# Reading the interface between a minibinder and a tetratricopeptide repeat protein

A leucine stands out on one helix of the target, a tetratricopeptide repeat protein from Streptomyces. With neighbouring alanines it forms a hydrophobic patch bordered by charged residues, and a 74-residue helical minibinder starts out lying across it. Every structure and binding outcome here is a computer prediction rather than a measurement.

Target sequence: MSTGHSPQGSRPEPTVAPQTPAPCTPADDTTAAQQEATKSELLRLYWFIHVRLRQNHSSEGDWERLGRMTGRGEAAIELGRLDAARTEFERLREMAQQWSDHPEYRQAVEGQA

Starting binder: QKKKKKLMKLLKKILSFEDFDEDAEEAFDEFVELFRELPEEGREDMFIEVMGEAGGKWLSREAAEWFRSLIRRR

Co-folded model of the target and the binder:
């Protein structure tokens, strides 16, 4: 049965090809690039926590918390609401702290290259 | 405010339906009416709350796209 639907509950399609026949200067491209980079940081942090929750067989409450914080963060980033996005990043980092000794923790939390 | 509380009630009602049937559609329509009465910043705040609840409850893709369209029409 495929009625259980994909595990992607709210995966937005990326804004592709914003440059299709656009002869003008890409001021909006800078903002879109920043949003995409910030979403990638959110996704990295989300994925780190996701794997940990799966390995720990965590409760539905933990899954709901992760999903809620990530959904709010993504929406805030799309709207350019930096204060709201920062709040959700902080909440996600707090959740991730229980795995602060994991080898991938710093990369996930700090987003360093 | 009081509108925000009513919107959250409607949202929880919408999310409690297993199918997007007549009852869910009715609650969604009422949500849209109240949502559009909010000032722009209030609509942005509500959208963030909606997408958080959707993430926590794996809202169907169609429902998520409907909510997203409300903010995108600005």
């Amino acid at each position: 049965m495929s009625t259980g639907h994909s595990p992607q509950g709210s995966r937005p399609e990326p804004t592709v090809a914003p440059q299709t026949p656009a002869p003008c200067t890409p001021a909006d491209d800078t903002t879109a690039a920043q949003q995409e980079a910030t979403k990638s940081e959110l996704l990295r942090l989300y994925w780190f926590i996701h794997v940990r929750l799966r390995q720990n067989h965590s409760s539905e409450g933990d899954w709901e918390r992760l999903g809620r914080m990530t959904g709010r963060g993504e929406a805030a980033i799309e709207l350019g609401r930096l204060d709201a996005a920062r709040t959700e990043f902080e909440r996600l980092r707090e959740m991730a702290q229980q795995w602060s000794d994991h080898p991938e923790y710093r990369q996930a939390v700090e987003g360093q290259a | 405010q009081k509108k925000k509380k009513k919107l959250m009630k409607l949202l929880k009602k919408i999310l409690s339906f297993e199918d997007f049937d007549e009852d869910a559609e009715e609650a969604f329509d009422e949500f849209v009416e109240l949502f559009r009465e909010l000032p722009e910043e209030g609509r942005e705040d509500m959208f963030i709350e909606v997408m958080g609840e959707a993430g926590g409850k794996w809202l169907s893709r169609e429902a998520a796209e409907w909510f997203r369209s409300l903010i995108r029409r600005r």

That leucine is target L79, and binder F47, I48 and I71 gather around it. Nearby, acidic binder residues pair with target R68, R72 and R81, while binder arginines pair with target E78. Each trial alters the template, meaning the best design so far, and is compared with it. A change is carried forward only if it scores above the template.

## The hydrophobic patch and its charged rim

Binder E53 forms a salt bridge with target R68. What does E53Y do?

Result: The variant scores below the template. The model cannot place it with confidence, but a tyrosine is probably a poor substitute for the lost charge pair.

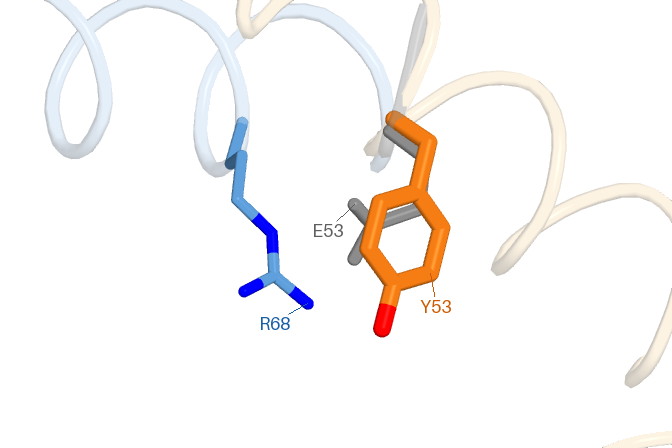
E53Y beside target R68, with the old side chain in gray, the new one in orange and target residues in blue. Only one of the repeated predictions is pictured each time, with dashes for its possible hydrogen bonds; the text follows the consensus of the predictions, so the two can differ.

Binder I48 rests against target R72, A75, A76 and L79. With both an arginine and nonpolar residues nearby, how does I48E fare?

Result: It scores far below the template, and no reliable arrangement emerges. Pressing a carboxylate onto alanines and a leucine likely costs more in lost hydration than the arginine can repay.

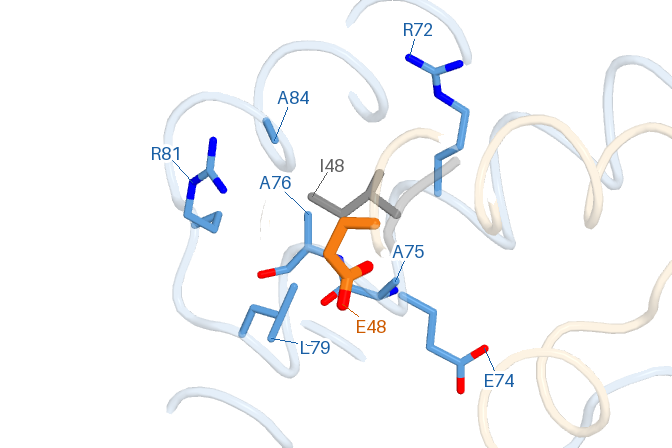
I48E laid onto the earlier design's pose, among target residues including R72, A75, A76 and L79.

Binder M51 touches target A75. What follows from M51L, which keeps the side chain hydrophobic?

Result: Leucine scores below methionine. Its placement is uncertain, so one can only suggest that a branched side chain fits less easily here than a flexible one.

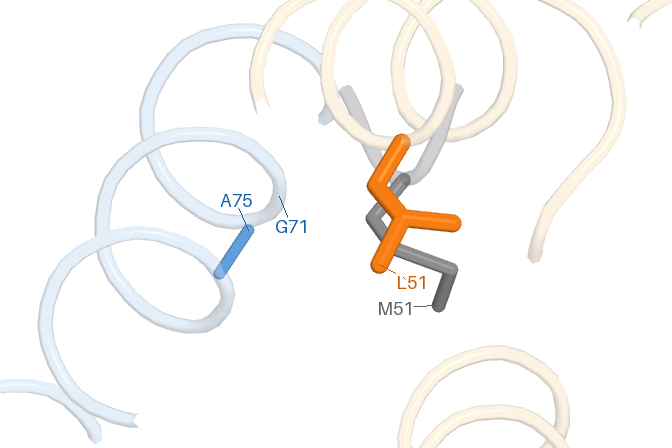
M51L with target G71 and A75.

What if M51S replaces that same methionine, lying against target A75, with something small and polar?

Result: This design scores above the template and takes its place. S51 nestles against target G71 and hydrogen bonds to its backbone. The binder also shifts, bringing its L59 onto target W63 and E64, and its R61 onto target L43. Glycine leaves the target backbone accessible, and a small partner probably lets the two proteins settle closer.

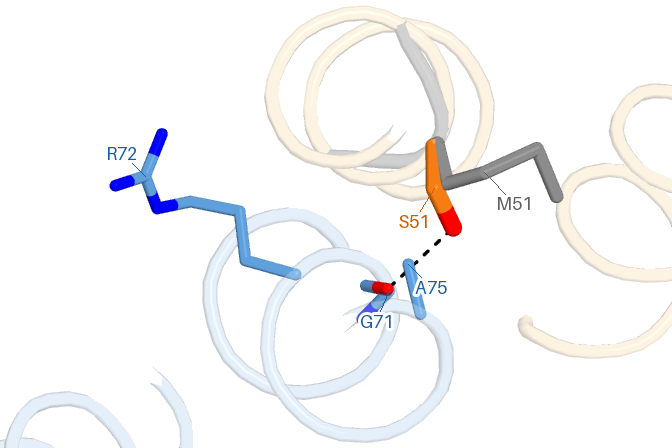
M51S with target G71, R72 and A75.

## The loop and its flanking helices

Binder L59, in the loop between helices 3 and 4, now contacts target W63 and E64. Does L59M make a difference?

Result: It scores above the template and is kept. M59 retains both partners and reaches target E60, while binder R61 ends up near the similarly charged target K39. A longer, more pliable side chain may mould better to the tryptophan and the glutamate stems.

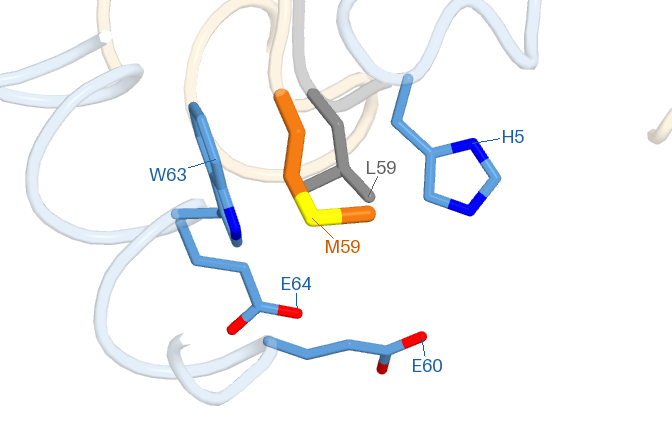
L59M with target E60, W63 and E64, the old binder laid onto the new pose.

Binder W58, at the end of helix 3, has no lasting contact with the target. What happens with W58E?

Result: The score falls far below the template's. E58 finds no steady partner either, but the binder moves, losing the S51 hydrogen bond and the contacts of M59 with target E60 and W63. The tryptophan may support the binder's own structure near the loop.

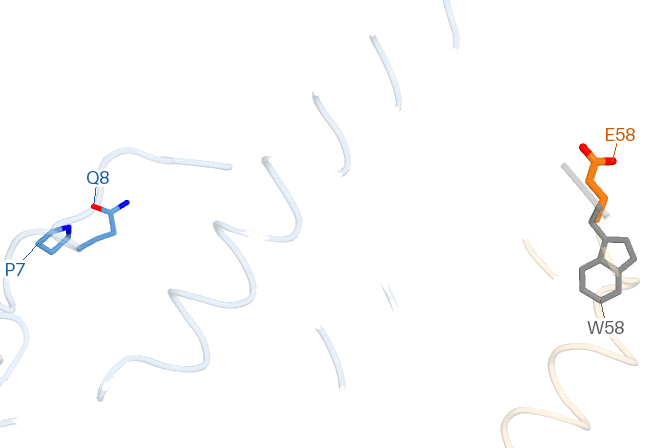
W58E with target P7 and Q8.

Binder R61 lies on target L43 and Y46 and pairs with target E74, but sits close to the positive target K39. How does the neutral R61Q compare?

Result: Glutamine scores far below arginine. Q61 holds no steady contact, and in the shifted complex binder S51 leaves target G71 and binder M59 leaves target E60. The arginine's packing and salt bridge apparently outweigh any repulsion.

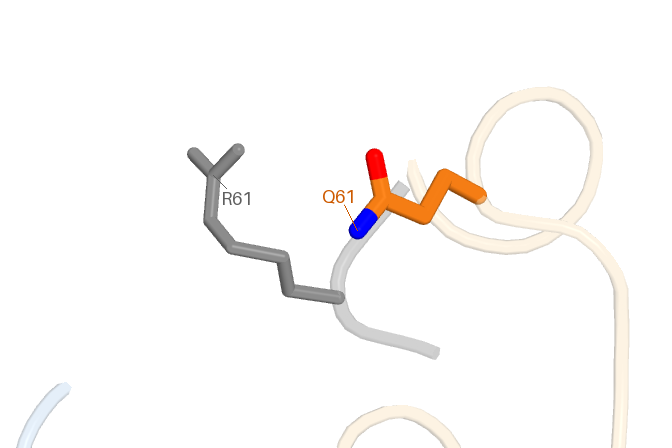
R61Q, the old binder laid onto the new pose, with no target residue near enough to draw.

Binder S51 hydrogen bonds to the backbone of target G71. Now that binder M59 is in place, what does the reversal S51M do?

Result: It scores far below the template. M51 returns to target A75, the binder shifts, and M59 comes away from target E60, W63 and E64. This suggests that the loop's contacts depend on the fit that serine allows.

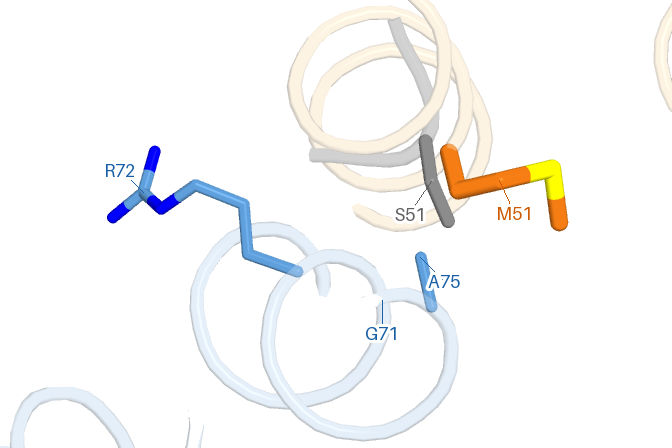
S51M with target G71, R72 and A75.

Binder S60 sits in the loop without a regular partner on the target. What comes of S60L?

Result: The variant lands far below the template. L60 gains no lasting contact, and the binder moves, taking its R61 away from target K39. These contacts do not explain the drop, though serine may help shape the turn into helix 4.

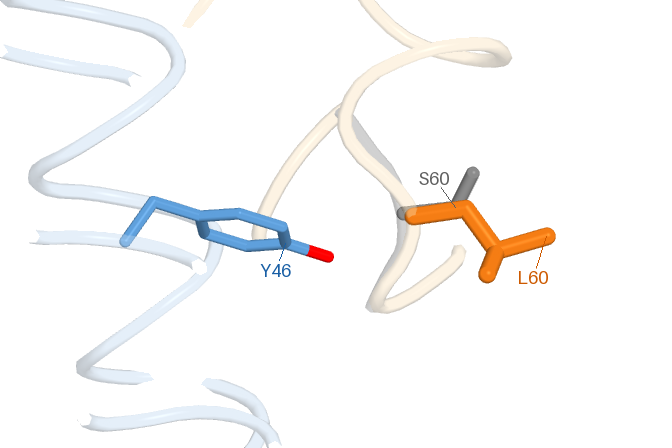
S60L with target Y46, the old binder laid onto the new pose.

## The helices behind the contact surface

Binder A27 in helix 2 and A64 in helix 4 make no steady contact with the target. Does A27V/A64V matter?

Result: The pair scores above the template, and both changes are carried forward. Neither valine engages the target, but binder E65 gains a salt bridge with target K39, while binder M59 loses target E60. The added bulk may adjust how the binder's helices pack, although neither change can be credited alone.

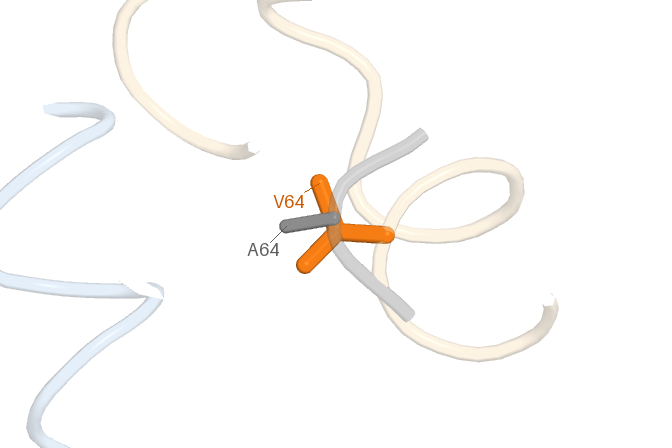
A64V, with no target residue near enough to draw.

## Along the face of helix 3

Binder F47 covers target A75 and L79, while binder G55 only grazes target G67 and R68. What is the effect of F47K/G55F?

Result: Together they score below the template. K47 keeps only target L79, and F55 spreads over target Y46, G67, T70 and G71. As the binder shifts, its M59 trades target E64 for Y46, and its R61 loses target L43 and Y46. The new contacts seem not to repay those lost, but this trial cannot separate the two changes.

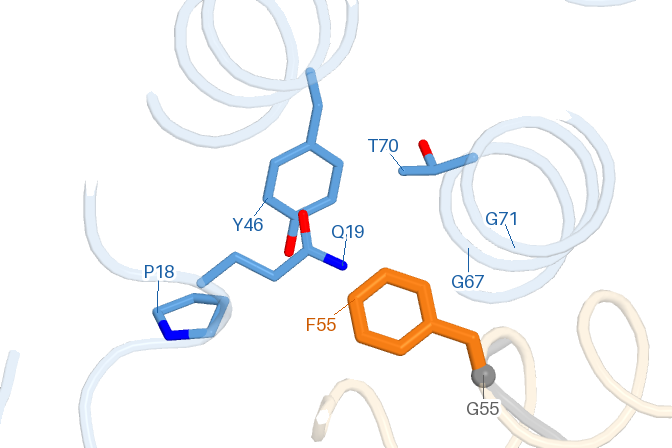
G55F with target Y46, G67, T70 and G71, the old binder laid onto the new pose.

Suppose binder G55, in light contact with target G67 and R68, changes alongside a different binder position. How does G55F/A63L do?

Result: This combination scores far below the template and has no dependable placement. The ring could crowd the interface, the leucine could disturb the binder's fold, or both.

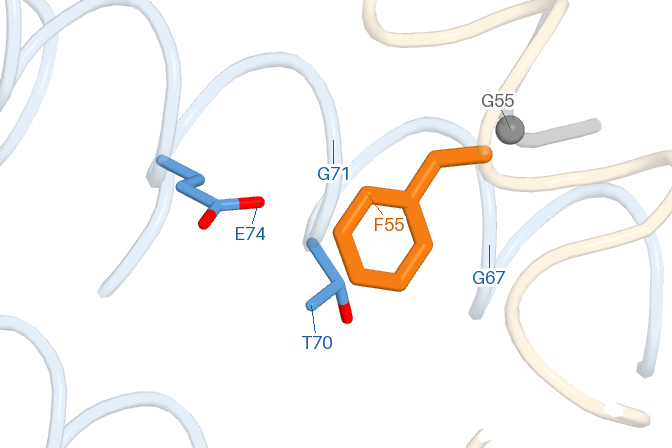
G55F with target G67, T70, G71 and E74.

Binder E44 touches target L79 and pairs with target R81, next to binder F47 on target A75 and L79. What does E44R/F47W bring?

Result: It scores below the template. Both new residues still touch target L79 but also meet the target's N-terminal stretch, R44 at C24, A27 and the backbone of T25, and W47 at P23. The binder shifts, losing the S51 hydrogen bond, the E65 salt bridge and the contact of M59 with target E64. Either change may be drawing it out of a better fit.

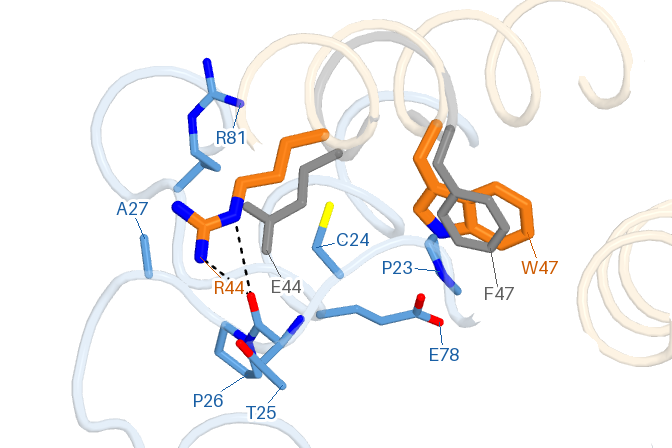
E44R/F47W with target residues including P23, C24, T25, A27 and R81, the old binder laid onto the new pose.

What does F47K do by itself, replacing the ring that lies on target A75 and L79?

Result: Alone, it scores far below the template. K47 holds only target L79, and the displaced binder loses its contacts from M59 to target E64, R61 to target L43 and E65 to target K39. A lysine probably cannot cover this nonpolar patch as a ring does. Since F47K/G55F drops less, F55 may partly compensate in that pair.

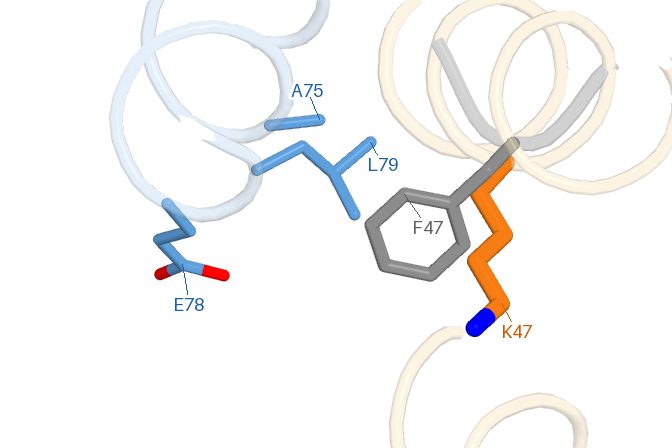
F47K with target A75, E78 and L79.

Binder S51 sits against target G71, not far from the acidic target E74 and E78. How does S51R fare?

Result: Arginine scores far below serine. R51 touches target G71 and A75 and forms salt bridges with both glutamates. Yet the backbone hydrogen bond is gone, binder M59 leaves target W63 and E64, and binder R61 leaves target L43. As with methionine and perhaps leucine, bulk here seems to prop the surfaces apart.

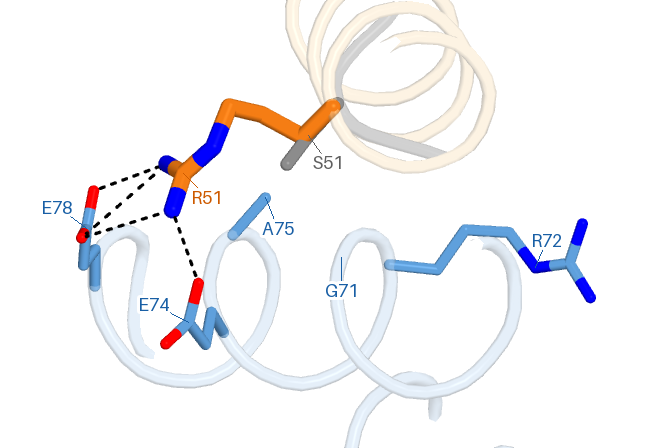
S51R with target G71, E74, A75 and E78.

Binder G56 just brushes target E64, G67 and R68. What happens with G56F?

Result: The design scores far below the template, and the model finds no convincing position for it. There is probably too little room for a ring where the helices pass so closely.

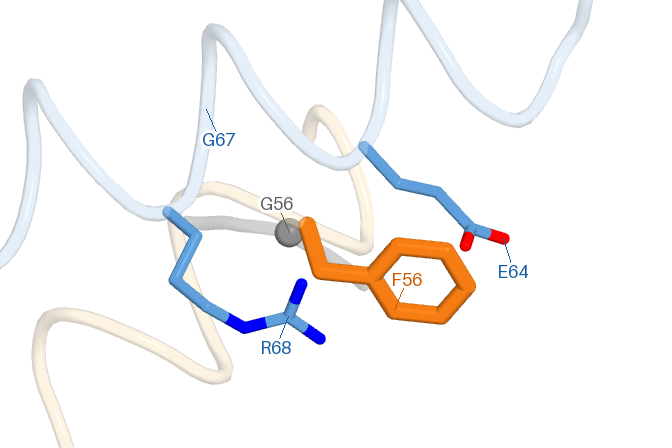
G56F laid onto the earlier design's pose, with target E64, G67 and R68.

## The interface as a whole

The best design carries A27V/M51S/L59M/A64V. It scores far above the starting binder, and its interface is predicted with confidence.

Final binder: QKKKKKLMKLLKKILSFEDFDEDAEEVFDEFVELFRELPEEGREDMFIEVSGEAGGKWMSREAVEWFRSLIRRR

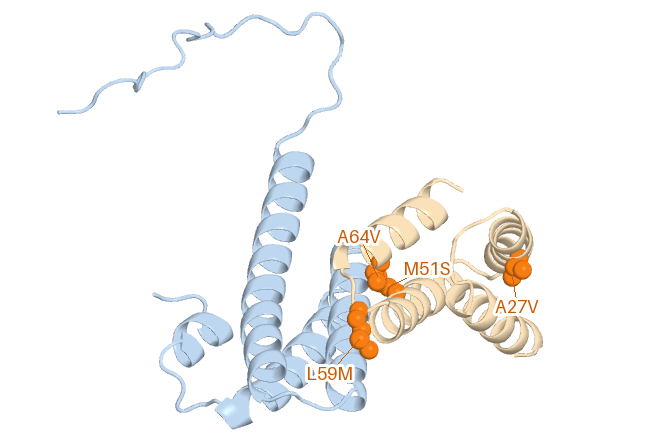
The final complex, with the target in pale blue, the binder in pale orange and side chains that differ from the start as orange spheres.

The predictions favor hydrophobic cover for target A75 and L79, supplied by binder F47 and I48. Around it they favor complementary charges: binder E44 and D45 facing target R81, E49 facing target R72, and E53 facing target R68. On helix 4, binder E65 pairs with target K39, and the binder's own R68 and R72 pair with target E78.

Opposite target G71, the preferred residue at binder position 51 is serine, small and able to hydrogen bond to the backbone. That fit appears to let binder M59 reach target W63 and E64, and binder R61 reach target L43, Y46 and E74. Away from direct contact, the predictions favor keeping binder W58 and S60, along with the V27 and V64 pair.

They disfavor charge at binder positions 47 and 48, bulk at 51 and 56, and giving up the salt bridges at 53 and 61. Judge each change across the whole interface, because new local contacts can come with weaker predicted binding when the loop and helix 4 lose their hold on the target.